# Fitting a nanobody to the strand and helices of a cyanobacterial toxin

This site, on a toxin from Cyanophyceae, poses a mixed chemical problem. A strand offers backbone groups for hydrogen bonding, neighbouring helices present nonpolar side chains, and acidic residues lie close by. A binder has to cover the greasy surface without stripping water from polar groups and leaving them unpartnered.

The target, possibly a single domain of the toxin: MGIYFVSPQAAQDLQEIHDYLFAKNPDTANKFLDAMAQKFEILANFPKMGRKRDELSPILRSFPVDDYLIFYQQVEEGIEIARVVSGYRDLDTLFDEDS

The starting nanobody: EVQLVESGGGVVQPGGSLRLSCAASGFLVRFTTMHWVRQAPGKGPEWVSSILPSRGATLYADSVKGRFTISRDNSKNTLYLQMNSLRPEDTALYYCARTHVTTEKEARDIDLFDYSSQGTLVTVSS

Predicted structure:
Amino acid sequence: MGIYFVSPQAAQDLQEIHDYLFAKNPDTANKFLDAMAQKFEILANFPKMGRKRDELSPILRSFPVDDYLIFYQQVEEGIEIARVVSGYRDLDTLFDEDS
Amino acid sequence: EVQLVESGGGVVQPGGSLRLSCAASGFLVRFTTMHWVRQAPGKGPEWVSSILPSRGATLYADSVKGRFTISRDNSKNTLYLQMNSLRPEDTALYYCARTHVTTEKEARDIDLFDYSSQGTLVTVSS
Repeated sequence: MGIYFVSPQAAQDLQEIHDYLFAKNPDTANKFLDAMAQKFEILANFPKMGRKRDELSPILRSFPVDDYLIFYQQVEEGIEIARVVSGYRDLDTLFDEDS
Repeated sequence: EVQLVESGGGVVQPGGSLRLSCAASGFLVRFTTMHWVRQAPGKGPEWVSSILPSRGATLYADSVKGRFTISRDNSKNTLYLQMNSLRPEDTALYYCARTHVTTEKEARDIDLFDYSSQGTLVTVSS
């Protein structure tokens, strides 16, 4: 079975989304984390399932979950989750080194 | 602010058991690689165990395999170490730590840990 890792930026993304949802409804926040963890496990076992995002980075793939996009890349033992963001955000600036 | 607060240490006879806890705040244990490290009196730190975000991804030092179990409770944002069949050489200050790593080999590298707790003393003696 493939394994997944979570980058520092993706961990911060997840924390921020969790805290936003928790302030509104703790059950929604917990369900969000469960949905993400479940999808990360699936992507770790099927790393080519997500859409290639060559327009952002040659190694990057994305996969949608509800209103969010999971960005990830393959690594030696599975995948690394690079970002988790709202699907309504401007994707062009997410991986800008100047940001 | 990131904080790690451990508990559960004490004095136990050889062959006994203890369960250590490490409560985290400021980040989600569920999505973070977490570790237990120990430091015996007069010795340097020794990596004991790690748990990765992936389901079922746990690592153990050879000296503790089969006796220690690392786990976490995501609802309490808390890391655990169940220590069974304790031996006098397990006597040490035990602390928890975190990293963000992309390989299992790096998970064992204590130099990559970015936050650590202060530690709880475990003494195994008759």

Residues are numbered sequentially along each chain, not by an antibody scheme. All structures and binding effects here are computed, and none is measured. Each step mutates the parent, meaning the best binder so far.

## Step 1: Tyrosine in place of Leu28, leucine in place of Ser54, alanine in place of Glu104

The binder's Leu28 rests against target Gln15 and Leu33. Its Ser54 meets target Ile3 and hydrogen-bonds to the Tyr4 backbone, while its Glu104 contacts target Ile3 and Glu77.

With these mutations, predicted affinity falls far below the parent's. No reliable bound arrangement emerges, so contacts cannot show which change is responsible.

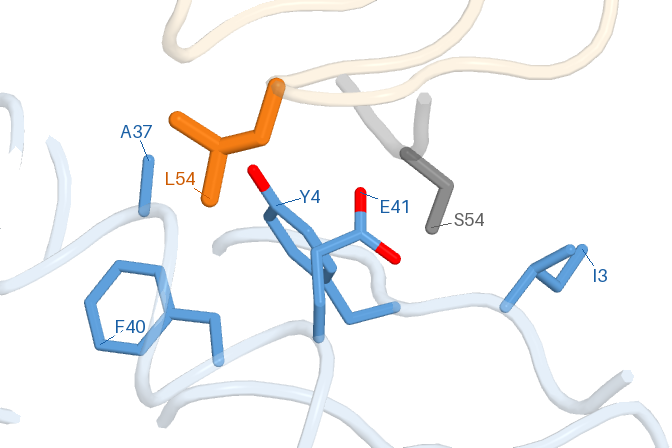
Leucine (orange) in place of Ser54 (gray), with the variant overlaid on the parent's pose, beside target Ile3, Tyr4 and Glu41 (blue). Only one of the repeated predictions is pictured each time, with dashes for its possible hydrogen bonds; some don't hold up in repeat predictions, and the text doesn't count them.

## Step 2: Tyrosine in place of Phe27, leucine in place of Ser54, asparagine in place of Thr103

The binder's Phe27 only grazes target Gln15, and its Thr103 brushes target Phe5 and Glu77. Its Ser54 lies against the target strand.

Following these mutations, predicted binding is greatly reduced, again without a dependable pose. Leucine at position 54 is shared with step 1, which makes it a suspect without isolating it.

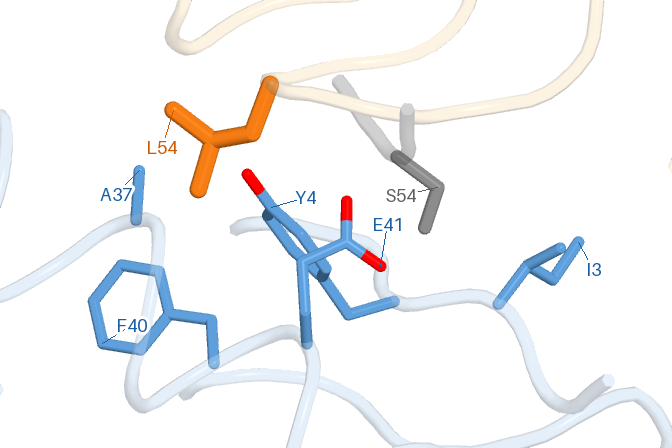
Leucine in place of Ser54, superimposed on the parent's pose near target Tyr4, Ala37 and Phe40.

## Step 3: Isoleucine in place of Phe27, lysine in place of Ser54, threonine in place of Arg55

Beside Ser54 and its strand contact, the binder's Arg55 uses its backbone to hydrogen-bond to target Glu41. Binder Phe27 is peripheral.

Should these mutations be adopted, the target is expected to be held far more weakly. The variant cannot be placed with confidence. A long, charged lysine may not fit where serine does, though the other changes could contribute.

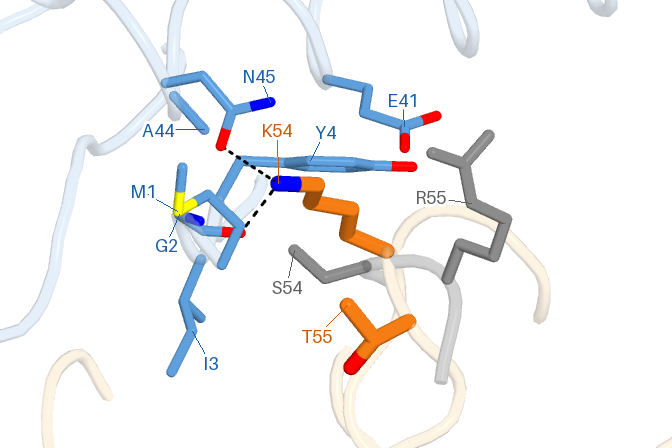
Lysine in place of Ser54 and threonine in place of Arg55, with target Ile3, Tyr4 and Glu41.

## Step 4: Serine in place of Thr103, leucine in place of Glu104, asparagine in place of Asp111

The binder's Glu104 touches target Ile3 and makes a backbone hydrogen bond to target Glu77, bringing negative charges close together. Binder Thr103 makes only glancing contact, and Asp111 nothing persistent.

This variant's predicted affinity rises above the parent's, and it becomes the new parent. Leu104 keeps the packing and backbone bond, Ser103 and Asn111 remain marginal, and binder Ser54 gains a hydrogen bond to target Glu41. Relief of charge repulsion is a plausible cause, but the mutations are not tested separately.

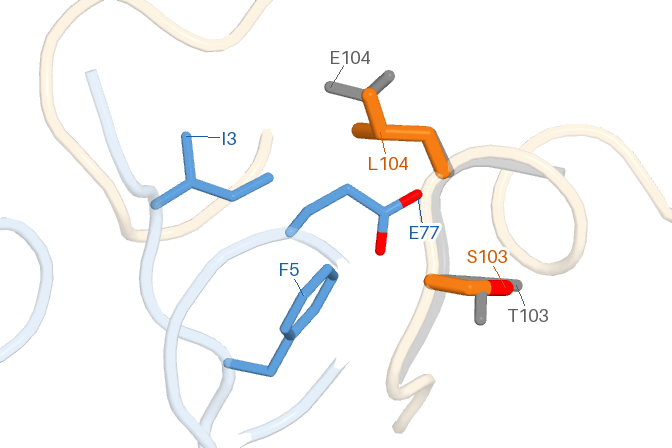
Leucine in place of Glu104 and serine in place of Thr103, with target Ile3, Phe5 and Glu77.

## Step 5: Phenylalanine in place of Ser54, tyrosine in place of Thr102, histidine in place of Leu104

Binder Ser54 now links the target strand with target Glu41. The binder's Thr102 leans on target Glu80, and its Leu104 on target Ile3 and Glu77.

Following these mutations, computed binding is sharply reduced. No trustworthy pose explains the loss, although once again a larger residue replaces Ser54.

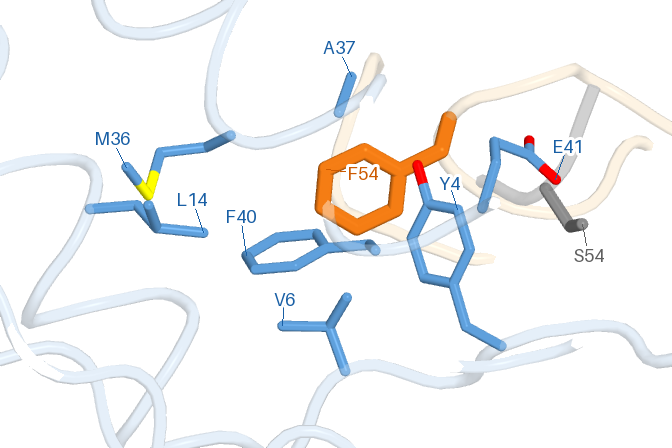
Phenylalanine in place of Ser54, overlaid on the parent's pose among target Tyr4, Ala37 and Phe40.

## Step 6: Histidine in place of Arg30, methionine in place of Phe31

In the binder's first binding loop, Arg30 forms a salt bridge with target Asp34. Its neighbour Phe31 nestles among target Val6, Leu14, Leu33, Ala37 and Phe40.

Should this pair be adopted, the predicted hold on the target is much weaker. His30 loses the salt bridge and merely skims target Leu33, while Met31 retains only target Leu14. Histidine is shorter than arginine and mostly neutral, and flexible methionine probably fills the hydrophobic patch less well than a ring. Either loss could dominate.

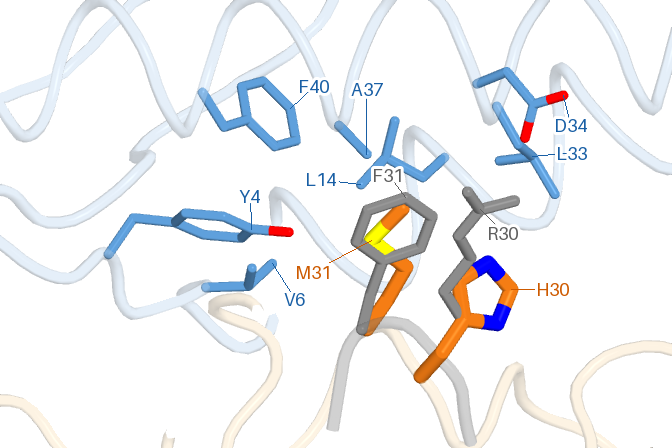
Methionine in place of Phe31 and histidine in place of Arg30, with target Leu14, Leu33, Asp34 and Phe40.

## Step 7: Isoleucine in place of Leu104

The binder's Leu104 lies against target Ile3 and Glu77, its backbone bonded to the latter.

With isoleucine here, predicted affinity roughly matches the parent's, and leucine stays. The contacts are unchanged, suggesting that the exact branching of this nonpolar side chain matters little.

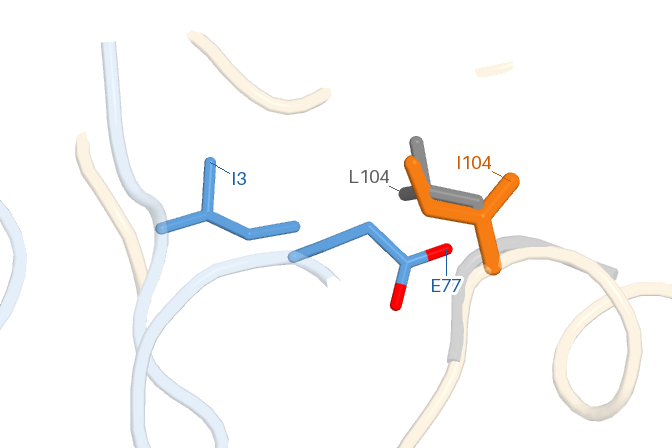
Isoleucine in place of Leu104, beside target Ile3 and Glu77.

## Step 8: Glycine in place of Arg30, phenylalanine in place of Ser54

Binder Arg30 touches target Leu33 and pairs with Asp34, while binder Ser54 meets target Ile3, Tyr4 and Glu41.

Following these mutations, modelled binding is greatly reduced. Gly30 makes no lasting contact. Phe54 enters the patch that binder Phe31 occupies in the parent, and Phe31 leaves target Val6 and Ala37 and reaches Gln15. The rings appear to compete for the same surface, and the salt bridge is gone as well.

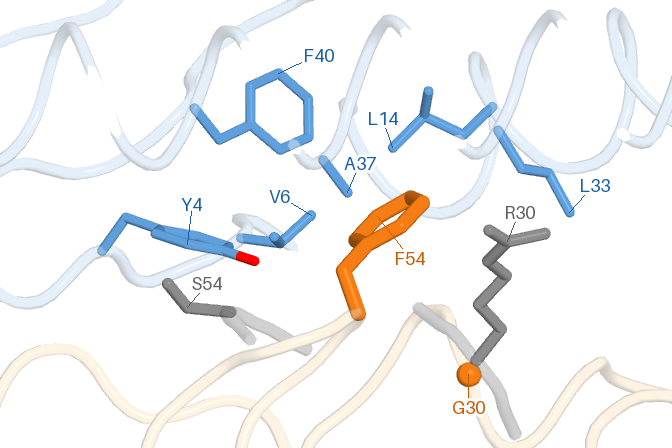
Phenylalanine in place of Ser54 and glycine in place of Arg30, with the parent overlaid on the new pose near target Val6, Leu33 and Phe40.

## Step 9: Leucine in place of Arg55

The binder's Arg55 hydrogen-bonds to target Glu41 through its main chain.

Should leucine be adopted, the target is expected to be held about equally tightly, so arginine stays. Leu55 makes the same bond, which probably explains the tolerance: a backbone interaction can survive a change of side chain.

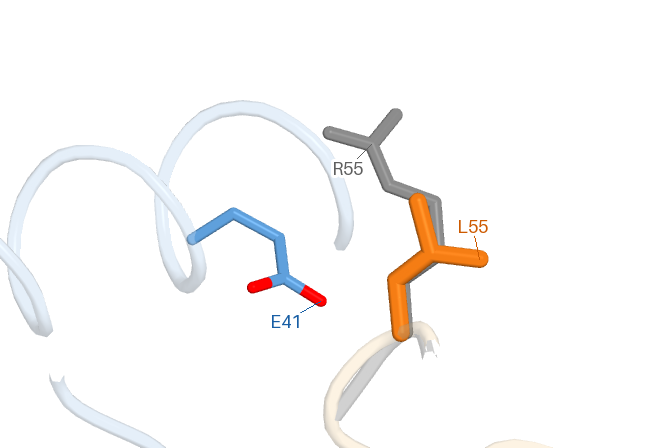
Leucine in place of Arg55, beside target Glu41.

## Step 10: Phenylalanine in place of Ser54

Here binder Ser54, which touches target Ile3 and Tyr4 and bonds to Glu41, changes alone.

The variant's predicted affinity drops far below the parent's. Phe54 contacts target Tyr4, Ala37 and Phe40 but lacks serine's hydrogen bond, and binder Arg55 trades its backbone bond to target Glu41 for a salt bridge. This mutation suffices for a large loss, probably because its bulk shifts the loop. New hydrophobic contact does not guarantee a better fit.

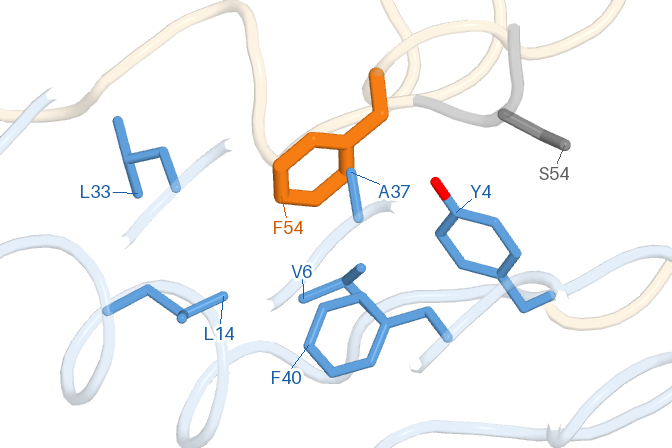
Phenylalanine in place of Ser54, with the parent superimposed on the new pose near target Tyr4, Ala37 and Phe40.

## Step 11: Isoleucine in place of Leu52, alanine in place of Val101, phenylalanine in place of Leu104

The binder's Leu52 and Val101 press on target Phe5, and its Leu104 on target Ile3 and Glu77.

Following these mutations, predicted binding is reduced. Phe104 preserves leucine's contacts, but Ile52 moves to target Ile3 and Ala101 scarcely reaches target Phe5. Binder Pro53 also loses its backbone bond to target Tyr4. Uncovering Phe5 and loosening the strand contact are likely costs, though no single mutation can be blamed.

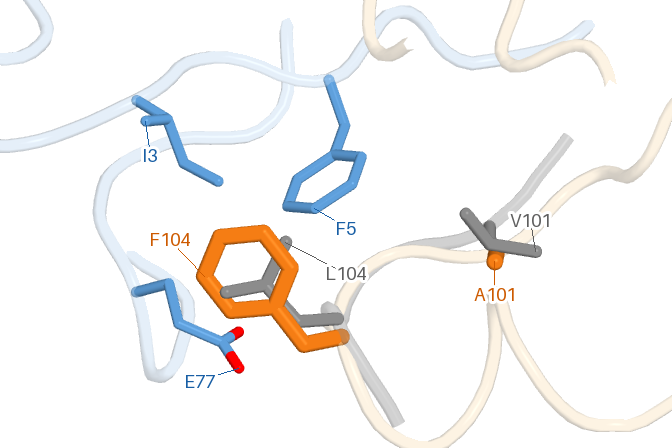
Phenylalanine in place of Leu104 and alanine in place of Val101, with target Ile3, Phe5 and Glu77.

## Step 12: Phenylalanine in place of His100

The binder's His100 sits against target Pro8 and hydrogen-bonds to the backbone of target Val6.

Should phenylalanine be adopted, the target is predicted to be held more tightly, and this variant becomes the parent. Phe100 gives up the hydrogen bond but spreads across target Ser7, Pro8 and Ala11. Broader packing by a ring that sheds water more easily seems to outweigh the lost bond.

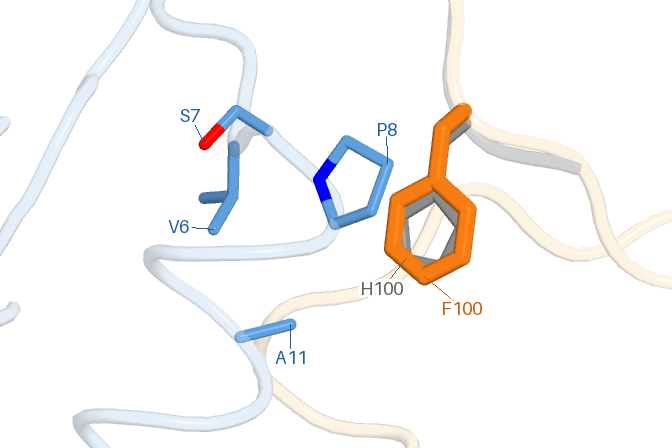
Phenylalanine in place of His100, with target Val6, Ser7, Pro8 and Ala11.

## Step 13: Asparagine in place of Leu104

Binder Leu104 still spans target Ile3 and Glu77. Asparagine is similar in size but polar.

With this mutation, computed affinity decreases relative to the parent. Asn104 keeps its packing and backbone bond with target Glu77 but loses target Ile3. Neutrality alone therefore seems insufficient: the side chain also needs nonpolar surface to offer that isoleucine.

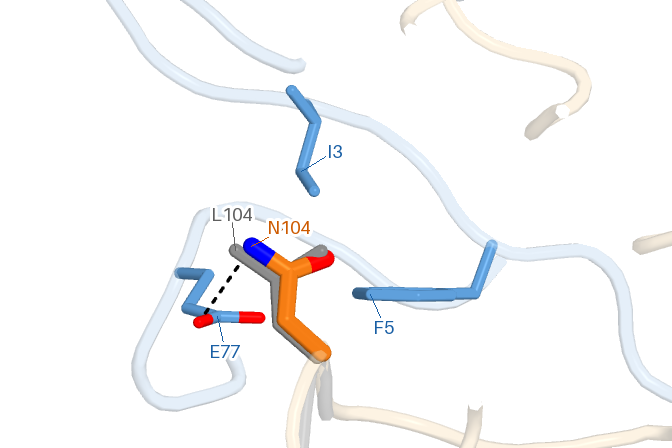
Asparagine in place of Leu104, with target Ile3, Phe5 and Glu77.

## Step 14: Leucine in place of Phe31, tyrosine in place of Pro53

Binder Phe31 fills the hydrophobic patch, while binder Pro53 touches target Tyr4 and Val6 and makes a backbone bond to Tyr4.

Following these mutations, predicted binding is much reduced. Leu31 reaches only target Leu14 and Gln15. Tyr53 extends to target Phe40 but loses the backbone bond, and binder Leu28, Arg30 and Leu52 each lose packing. Such widespread changes suggest that the pair unseats the binder.

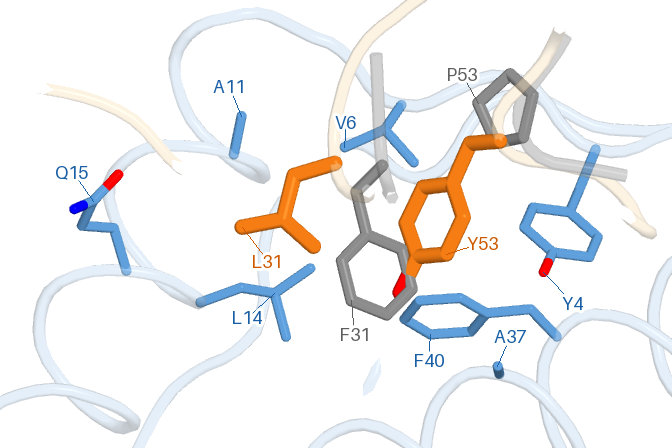
Leucine in place of Phe31 and tyrosine in place of Pro53, with target Tyr4, Val6, Leu14 and Phe40.

## Step 15: Tyrosine in place of Leu28

The binder's Leu28 lies among the target's helical Leu14, Gln15 and Leu33.

Should tyrosine be adopted, the target is expected to be held more weakly. Tyr28 gains packing and a hydrogen bond with target His18 but leaves target Leu14. The new polar interaction apparently fails to repay the lost aliphatic fit.

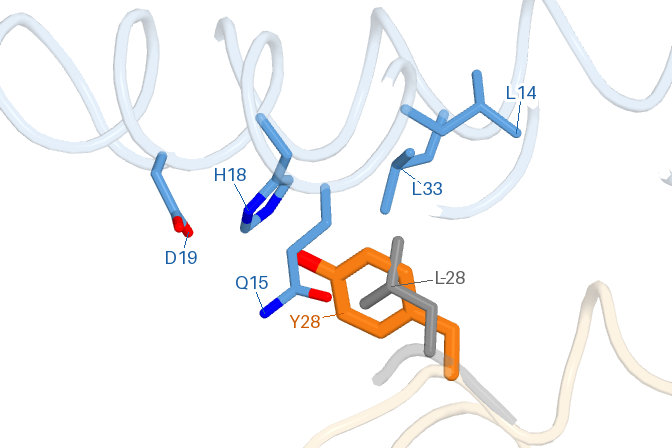
Tyrosine in place of Leu28, with target Leu14, Gln15, His18 and Leu33.

## Step 16: Glutamate in place of Ser54

In this parent, binder Ser54 tucks against target Ile3 and Tyr4, hydrogen-bonding to the latter's backbone.

With glutamate here, predicted affinity falls far short of the parent's. Glu54 only brushes target Tyr4 and Ala37. Binder Pro53 and Arg55 lose their backbone bonds, although Arg55 gains a salt bridge to target Glu41. Extra size fits every loss involving position 54, and repulsion from Glu41 may add to this one.

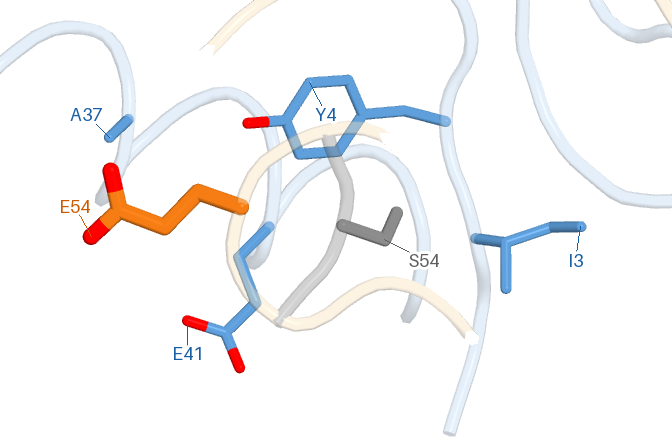
Glutamate in place of Ser54, with target Ile3, Tyr4, Ala37 and Glu41.

## Step 17: Leucine in place of Ala57, isoleucine in place of Phe113

The binder's Ala57 hardly reaches target Ile3, and its Phe113 has no consistent target contact.

Following these mutations, predicted binding is enhanced, and both pass into the new parent. Leu57 settles against target Ile3, while Ile113 stays uninvolved. Binder Arg55 gains contact with target Met1 and a hydrogen bond to the Gly2 backbone, though binder Pro53 leaves target Val6. Better coverage of Ile3 is the likeliest explanation, but an indirect effect of Ile113 remains possible.

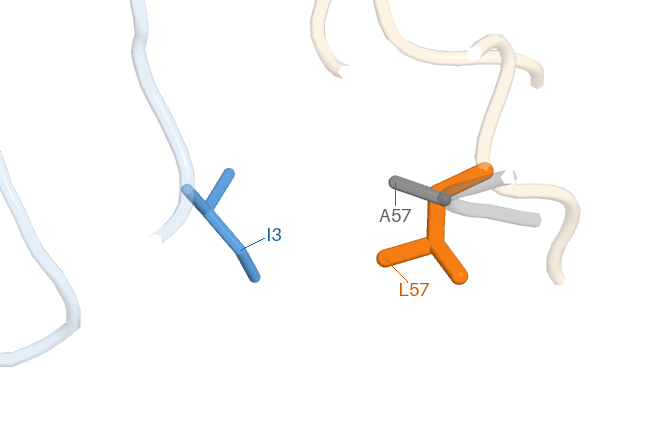
Leucine in place of Ala57, beside target Ile3.

## Step 18: Methionine in place of Leu104

Binder Leu104 continues to contact target Ile3 and Glu77.

Should methionine be adopted, the predicted hold is about equally tight, so leucine remains. Met104 reproduces the packing and backbone bond, consistent with a position that accepts several nonpolar shapes.

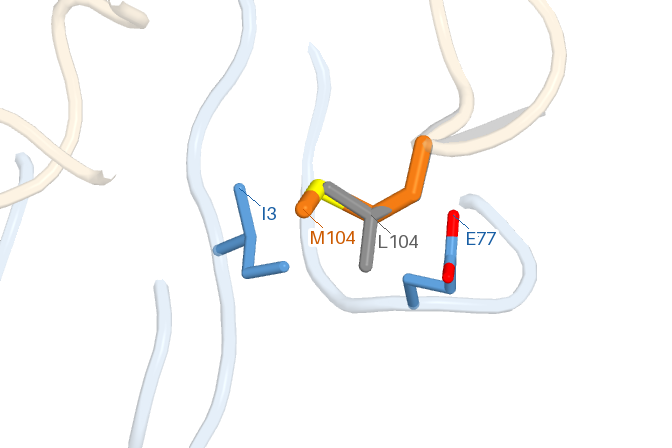
Methionine in place of Leu104, beside target Ile3 and Glu77.

## The resulting design and what this target wants

The best design overall comes from step 17 and is predicted to bind far better than the starting nanobody. It carries Ser103, Leu104 and Asn111 from step 4, Phe100 from step 12, and Leu57 and Ile113 from step 17.

Its sequence: EVQLVESGGGVVQPGGSLRLSCAASGFLVRFTTMHWVRQAPGKGPEWVSSILPSRGLTLYADSVKGRFTISRDNSKNTLYLQMNSLRPEDTALYYCARTFVTSLKEARDINLIDYSSQGTLVTVSS

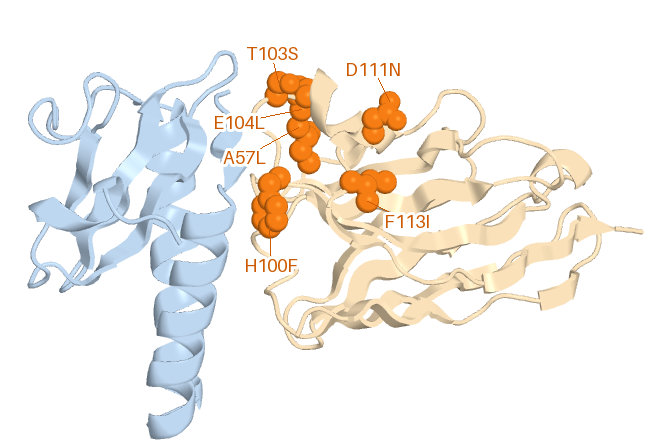
The whole final complex, with the target pale blue, the binder pale orange and side chains that differ from the start as orange spheres.

Along the target strand, the predictions favor a close fit, with binder Pro53 and a small, hydrogen-bonding Ser54 against target Tyr4. Every variant with a larger residue at 54 fares far worse, and phenylalanine or glutamate is enough alone. Binder position 55 bonds to target Glu41 through its backbone and tolerates leucine in the parent tested.

On the helices, the predictions favor keeping the binder's aliphatic Leu28, its aromatic Phe31 in the hydrophobic patch, and its Arg30 opposite target Asp34, although the last two are only tested in combinations. Elsewhere they favor nonpolar cover: binder Phe100 over target Pro8 and Ala11, binder Leu52 and Val101 on target Phe5, and binder Leu57 on target Ile3. Leucine, isoleucine and methionine serve about equally at binder position 104.

The predictions argue against bulk at 54, acidic or small polar residues at 104, and new contacts bought by disturbing the hydrogen bonds to the target strand or the packing against its helices.